Swapping side chains in a minibinder for a VOC domain-containing protein

The target is a bacterial VOC domain-containing protein.

Target sequence: MQHNPITWFEIFVNDMARAHAFYEGLLDIKLEPQGNDTSAEAHMWVFPSTASDHGAGGALVKRVGDEIGDGGANILIYFSCPDCDTVLAKVDAYGGRVLKEKYAIGRYGYAALITDSEGNTIGLHSKH

Starting minibinder, 64 residues: RNYKGYLSILIFSDDGKKVANVYFDKKDPKAPDLVILYRINDDGSYTKIEEKDSYEDISPIIFP

Predicted complex (target, then binder):
Amino acid sequence: MQHNPITWFEIFVNDMARAHAFYEGLLDIKLEPQGNDTSAEAHMWVFPSTASDHGAGGALVKRVGDEIGDGGANILIYFSCPDCDTVLAKVDAYGGRVLKEKYAIGRYGYAALITDSEGNTIGLHSKH
Amino acid sequence: RNYKGYLSILIFSDDGKKVANVYFDKKDPKAPDLVILYRINDDGSYTKIEEKDSYEDISPIIFP
């Protein structure tokens, strides 16, 4: 059975108060701040989701520190796969490029980054 | 100055109190990264606590 592989998304924002008000009002939803501070200044605001709901989980993310570059992608979509290394081995053959080899992300497993054939920055996620 | 080719991503600790800002040279993905680890303070500010040239040196600190 074939399923949509999107597992996570991130939308990078400059002004978090403006951004979460935009999405909350536009979509009639409530985002939740994440971290030890529930103030509007939290660096991550999570879209509503549960393990059994349709749609992917995701968040608004405010970058931290002095940015050296333009911050790369403004939107980052992660696709689930059985093992990031298997997908990474094929990327060049399909016209993409590996940006970051498989790396650990704690209890959520592993991630990797690629450039697709169109130049977009794309995330991969695997539990192993 | 034009920073074309840099990619910046954030990797948060499980409790959200630390974040690694990871910069990649998009034109040369095999070049060393610039990885800056921050503590996120209770007031929303952040304090730099480490700087490394490889995420692998930071990941044990952020995911012990």

Every structure and every verdict on binding here comes from computation, not experiment.

Q: Round 1 makes I11F in the binder's first strand and Y55D in its helix. The starting design has no reliable placement on the target, so the old contacts are unknown. What happens?

A: The pair ranks worse. The variant cannot be placed with confidence either, so no contact explains the result.

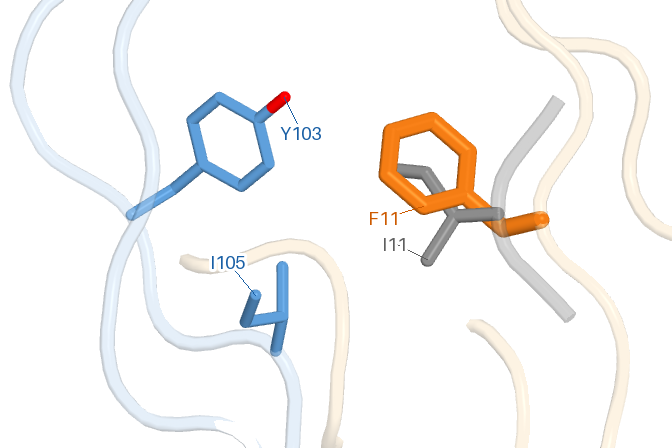
The I11F swap near target Tyr103 and Ile105, with the old side chain in gray, the new one in orange and target residues in blue. The close-ups each come from a single predicted structure, whose polar contacts are dashed; a bond that most other predictions lack is treated as absent in the text.

Q: Round 2 changes two binder loops with K26Y and F63L, removing a positive charge from one and an aromatic ring from the other. How does it compare with the start?

A: It is predicted to impair binding. Where the binder sits remains uncertain, and so does the cause.

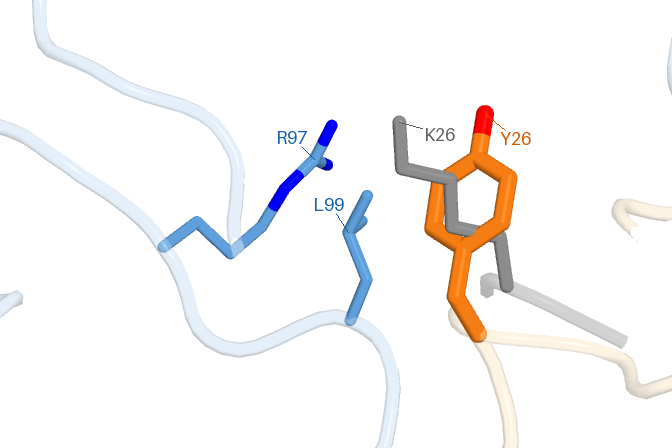
K26Y near target Arg97 and Leu99, with the old binder overlaid on the new pose.

Q: Round 3 pairs D14F, an acid traded for an aromatic in a loop, with N21H in the second strand. What does the model make of it?

A: This is a predicted loss, with no trustworthy interface from which to read a reason.

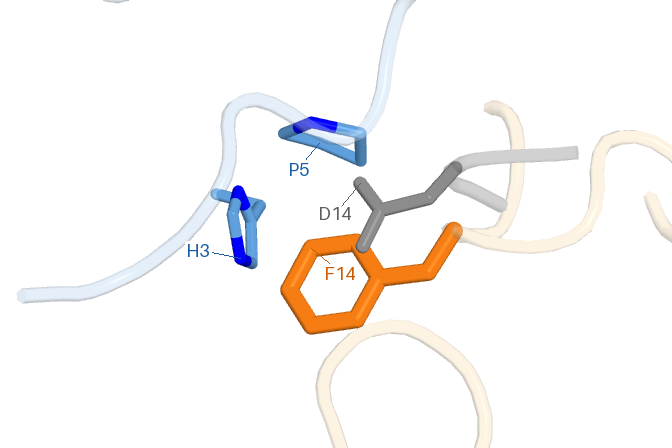
D14F near target His3 and Pro5, with the old binder overlaid on the new pose.

Q: Round 4 puts a charge in the first strand with L10D and keeps one in a loop with K17R. Which way does the ranking move?

A: It ranks worse, and the binding mode stays unresolved. Aspartate generally suits strands poorly, though that is only a possible cause.

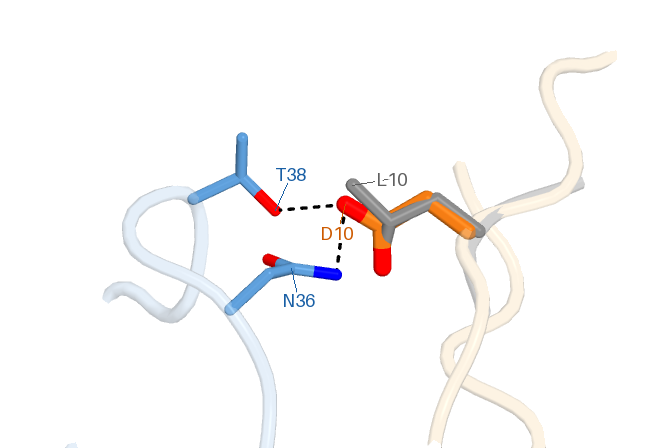
L10D near target Asn36 and Thr38, with the old binder overlaid on the new pose.

Q: Round 5 trims a loop side chain with Y3S and reshapes one in the third strand with I40L. What follows?

A: The ranking is essentially unchanged, and the placement is still doubtful. The starting design remains the running best.

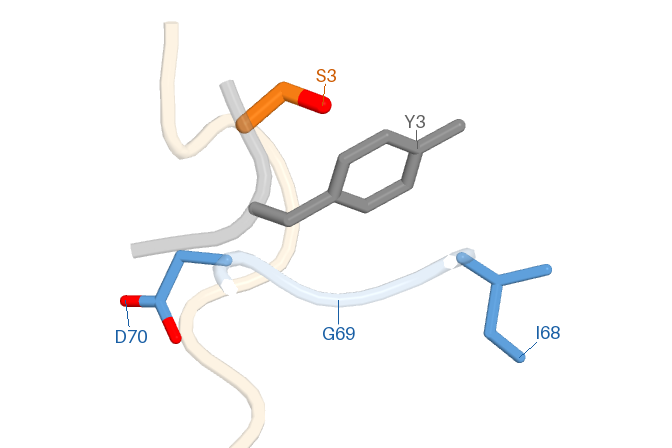
Y3S near target Ile68, Gly69 and Asp70.

Q: Round 6 removes a first-strand side chain with I11G and enlarges a second-strand one with V19L. How does that fare?

A: It is less likely to bind, by the model. Glycine may loosen the strand, but there are no dependable contacts to consult.

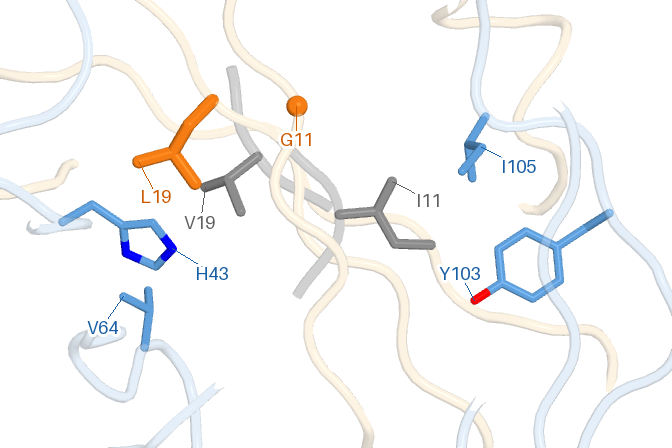
V19L and I11G with target His43, Val64, Tyr103 and Ile105.

Q: Round 7 shortens a first-strand side chain with I11V and enlarges a second-strand ring with Y23W. What is the result?

A: The pair is predicted to improve binding, and the binder now has a credible position on the target. Its Trp23 lies against target Ile68, Gly69 and Gly71, while its Val11 only grazes target Tyr103. A broad indole plausibly suits this loop, where glycines leave the backbone exposed, although neither swap is tested alone. Both enter the running best.

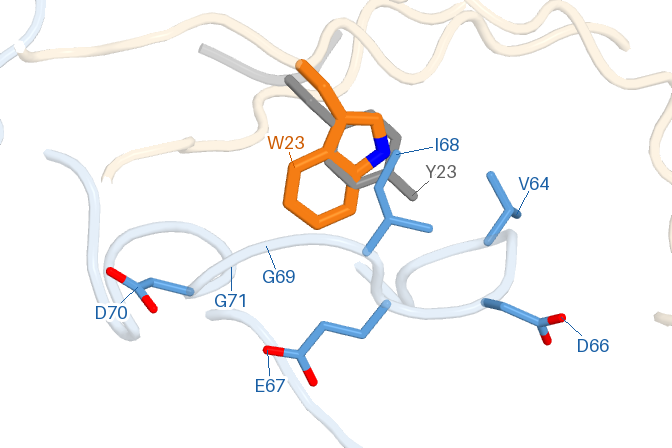
Y23W beside target Val64 and the loop from Asp66 to Gly71.

Q: Round 8 makes two loop swaps, G5N and D14E. Binder Gly5 brushes target Asp70, and binder Asp14 forms a salt bridge with target Arg107. What do larger side chains do here?

A: They bring a large predicted loss, and the binder no longer docks convincingly. That leaves no contacts to show which swap is responsible.

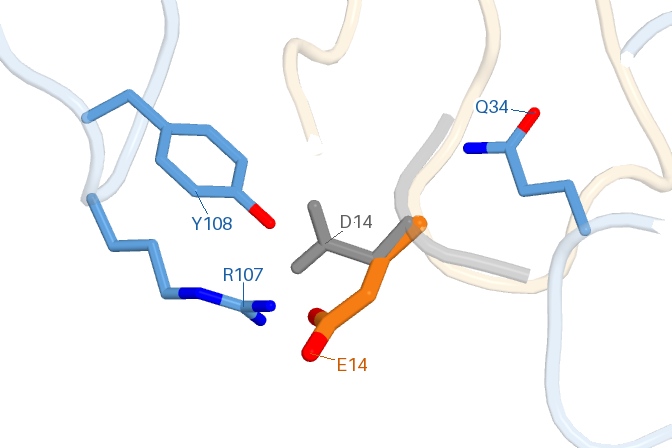
D14E near target Gln34, Arg107 and Tyr108, with the variant overlaid on the earlier design's pose.

Q: Round 9 tries L10N and F24M. Leu10, in the binder's first strand, rests on target Arg63, and Phe24, in its second, meets target Leu99, Lys100 and Leu113. How do the replacements compare?

A: They are predicted to weaken binding. Binder Asn10 keeps the old contact and hydrogen bonds to the backbone of target Val64, but binder Met24 loses target Leu99. The binder's Tyr3, Ser8 and Trp23 also give up contacts. The new polar bond may not repay the lost packing.

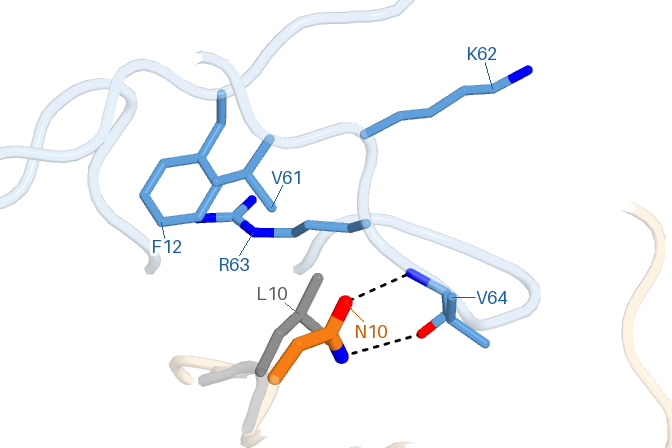
L10N with target Phe12, Val61, Lys62, Arg63 and Val64.

Q: Round 10 alters loops at both ends of the binder with N2D and F63Y. Its Asn2 skims target Ile68, and its Phe63 sits on target Ile105 and Gly106. What is the verdict?

A: The variant ranks worse, and its placement becomes uncertain. The added charge or the added hydroxyl could be at fault.

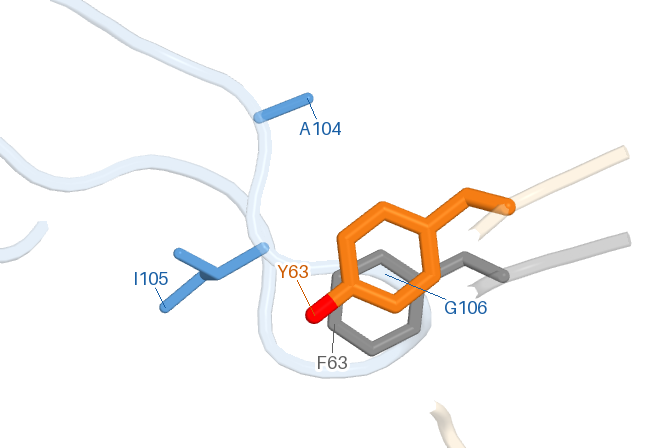
F63Y near target Ala104, Ile105 and Gly106.

Q: Round 11 replaces two binder lysines through K18L and K27D. Lys18, in the second strand, has no lasting target contact, while Lys27, in a loop, makes a backbone hydrogen bond to target Arg97. Does the shift in charge matter?

A: The pair gives a predicted gain and joins the running best. The local contacts do not explain it: binder Leu18 still has no steady partner, and binder Asp27 hardly reaches target Arg97. The benefit may be indirect, as binder Ser8 gains a hydrogen bond with target Gly71, backbone to backbone, and binder Asp42 no longer sits close to the like charge of target Asp37.

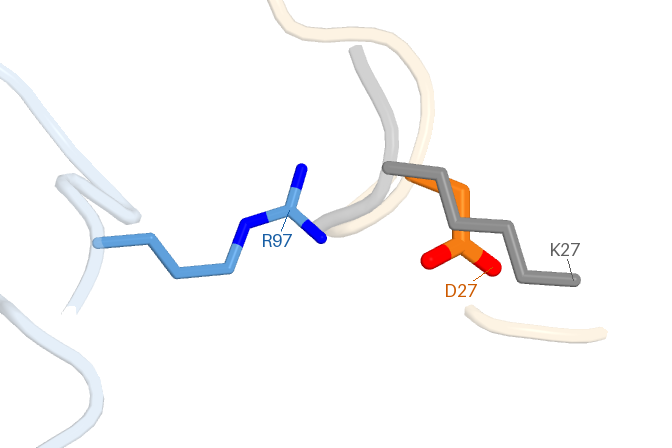
K27D beside target Arg97.

Q: Round 12 lengthens two loop acids with D14E and D33E. Binder Asp14 has a salt bridge to target Arg107, a hydrogen bond to target Tyr108 and a backbone hydrogen bond to target Gln34. Binder Asp33 pairs with target Lys100. What does extra reach do?

A: The design ranks about level, so neither swap is kept. Both salt bridges survive, and binder Glu14 leans on target Arg107 but lacks the bond to target Tyr108. Despite some new contacts elsewhere, this looks like an even trade.

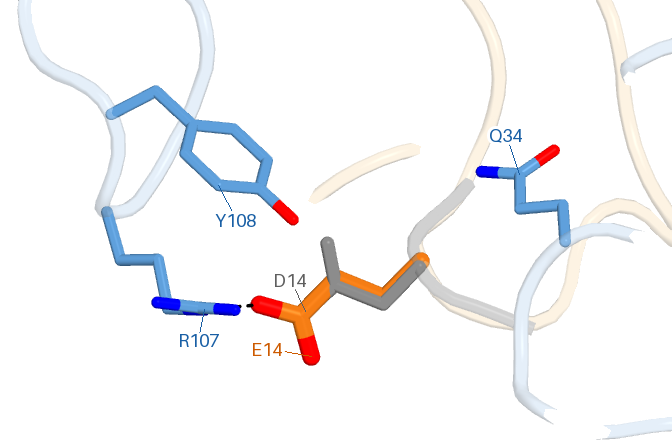
D14E with target Gln34, Arg107 and Tyr108.

Q: Round 13 combines G5N with D33E, at the binder loop positions that graze target Asp70 and pair with target Lys100, respectively. Where does this land?

A: Predicted binding is about the same, and the running best stands. Binder Asn5 finds no steady partner, while binder Glu33 keeps the salt bridge, suggesting that either acid can serve there.

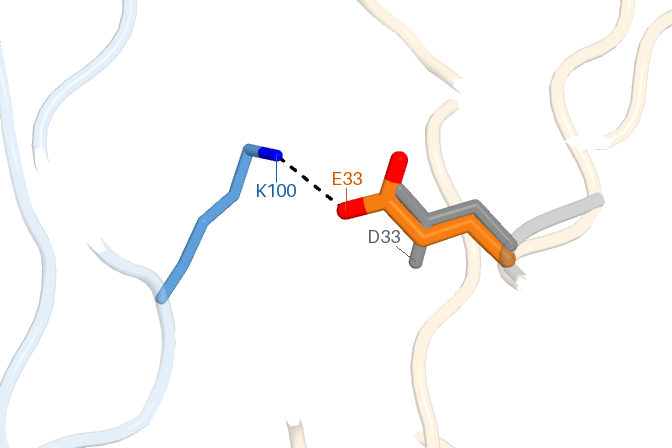
D33E beside target Lys100.

Q: Round 14 joins D14E to L34V. Binder Asp14 engages target Gln34, Arg107 and Tyr108, and binder Leu34, in the third strand, touches target Ile68. How does this combination do?

A: It is predicted to strengthen binding, and both swaps carry forward. Binder Glu14 keeps the salt bridge and backbone bond, and now lies against target Arg107 and Tyr108. Binder Val34 still meets target Ile68, whose backbone gains a hydrogen bond with that of binder Tyr3. Since D14E brought no gain alongside D33E, the smaller valine or the combination may be what matters.

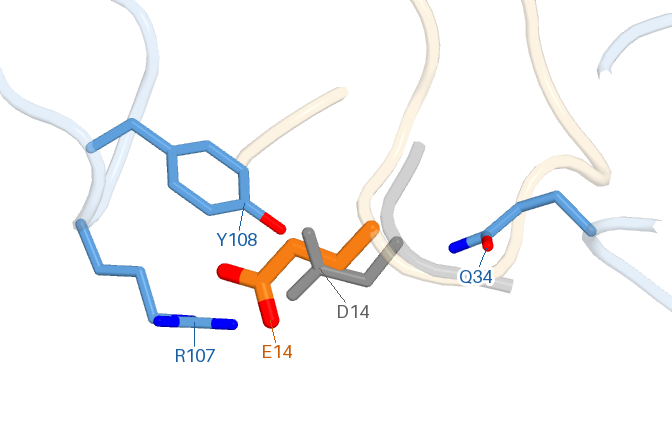
D14E among target Gln34, Arg107 and Tyr108.

Q: Round 15 tests R1E and I40V. Arg1, at the binder's tip, scarcely meets target Ile68, while Ile40, in its third strand, nestles against target His43 and Val64. What comes of it?

A: The result is a predicted loss. Binder Glu1 has no stable contact, and binder Val40 loses target Val64 and only brushes target His43. Valine may be too short, though the charge reversal could also contribute.

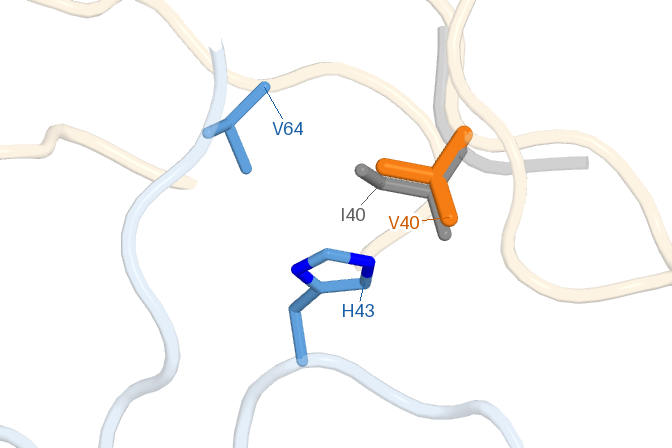
I40V with target His43 and Val64.

Q: Round 16 exchanges loop acids with E14D and D43E. Binder Glu14 contacts target Gln34, Arg107 and Tyr108, and binder Asp43 lightly touches target Glu41. With charge conserved, what happens?

A: The variant ranks worse. Binder Asp14 retains the salt bridge and backbone bond but not the packing against target Arg107 and Tyr108, while binder Glu43 stays peripheral. This suggests that the extra methylene at binder position 14 is useful in this background.

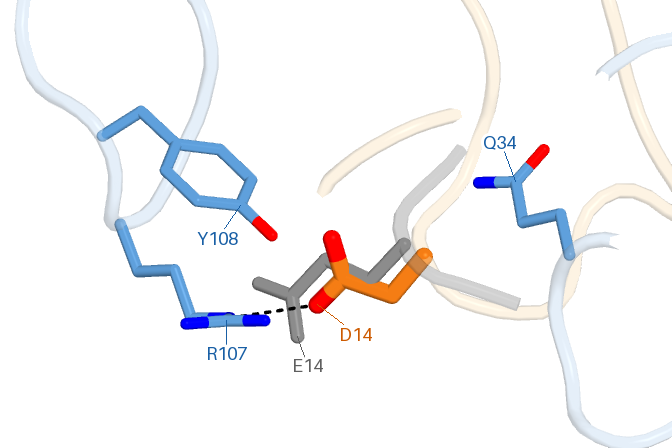
E14D with target Gln34, Arg107 and Tyr108.

Q: Round 17 enlarges two rings with F12Y and F63W. Phe12, in the binder's first strand, sits against target His43, Met44 and Val61, and its loop residue Phe63 covers target Ile105 and Gly106. How is the added bulk received?

A: It is predicted to impair binding. Binder Tyr12 adds hydrogen bonds to target His43 and the backbone of target Lys62, and binder Trp63 reaches target Tyr108, but binder Tyr46 comes away from target His43. The contacts explain the loss poorly; crowding or the cost of burying polar groups might outweigh the additions.

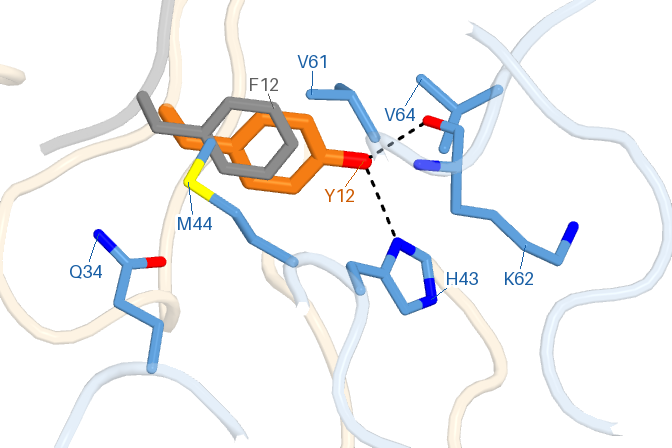
F12Y among target Gln34, His43, Met44, Val61, Lys62 and Val64.

Q: Round 18 changes second-strand neighbors with F24W and D25E. Binder Phe24 presses on target Leu99, Lys100 and Leu113, while binder Asp25 has no consistent partner. What does the model say?

A: It ranks the variant far worse and can no longer place it reliably. Tryptophan may be too large for this patch, although the accompanying swap prevents firm blame.

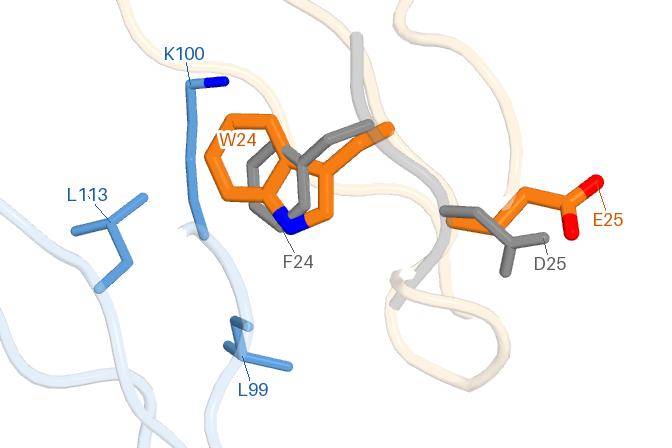
F24W and D25E near target Leu99, Lys100 and Leu113.

Q: Round 19 makes the loop swaps K26E and D42Q. Binder Lys26 forms a salt bridge with target Asp70, and binder Asp42 just reaches target Glu41. How does the design respond?

A: It is less likely to bind, by the model. Binder Glu26 and Gln42 make backbone hydrogen bonds to target Arg97 and Ser39, respectively, but the salt bridge is gone. So are the backbone bonds from binder Tyr3, Gly5 and Tyr6 to target Ile68 and Asp70. Reversing the charge plausibly unsettles the hold on this acidic loop.

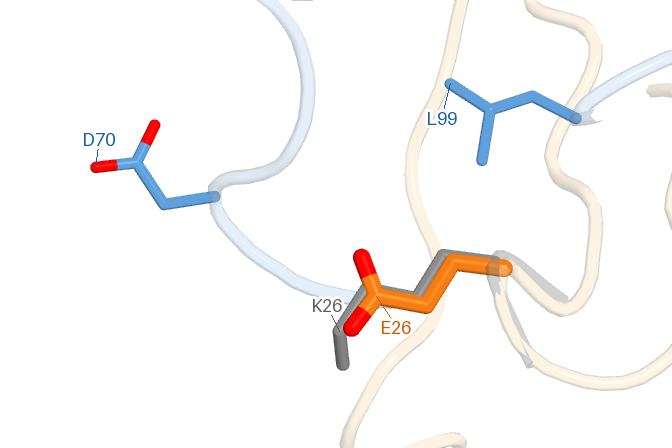
K26E with target Asp70 and Leu99.

The best design overall comes from round 14 and carries I11V, D14E, K18L, Y23W, K27D and L34V. It ranks far better than the start, and its interface is predicted with confidence.

Final sequence: RNYKGYLSILVFSEDGKLVANVWFDKDDPKAPDVVILYRINDDGSYTKIEEKDSYEDISPIIFP

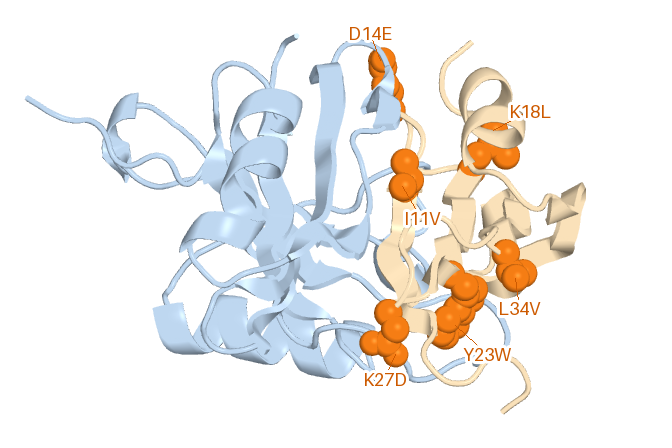
The whole final complex, with the target in pale blue, the binder in pale orange and side chains that differ from the start as orange spheres.

The predictions favor a binder that follows the target loop from Val64 to Gly71. Binder Trp23 offers it a broad aromatic face, and binder Val34 a small hydrophobic contact at target Ile68. The binder's Tyr3, Gly5, Tyr6 and Ser8 add backbone hydrogen bonds, and its Lys26 supplies a positive charge for target Asp70.

Around that loop, they favor well-fitted hydrophobic side chains: binder Phe12 on target His43, Met44 and Val61; binder Ile40 and Tyr46 on target His43 and Val64; binder Phe24 on target Leu99, Lys100 and Leu113; and binder Phe63 on target Ile105 and Gly106. Acids complement the target's basic residues, with glutamate apparently preferred at binder position 14 for target Arg107, and either acid at binder position 33 for target Lys100.

Because swaps come in pairs, the cautions are inferences. The predictions argue against enlarging the binder's interface phenylalanines, replacing its Leu10 and Phe24 with polar or flexible side chains, shortening its Ile40 or reversing the charge of its Lys26. New hydrogen bonds do not appear to help when they come at the expense of existing packing or charge pairing.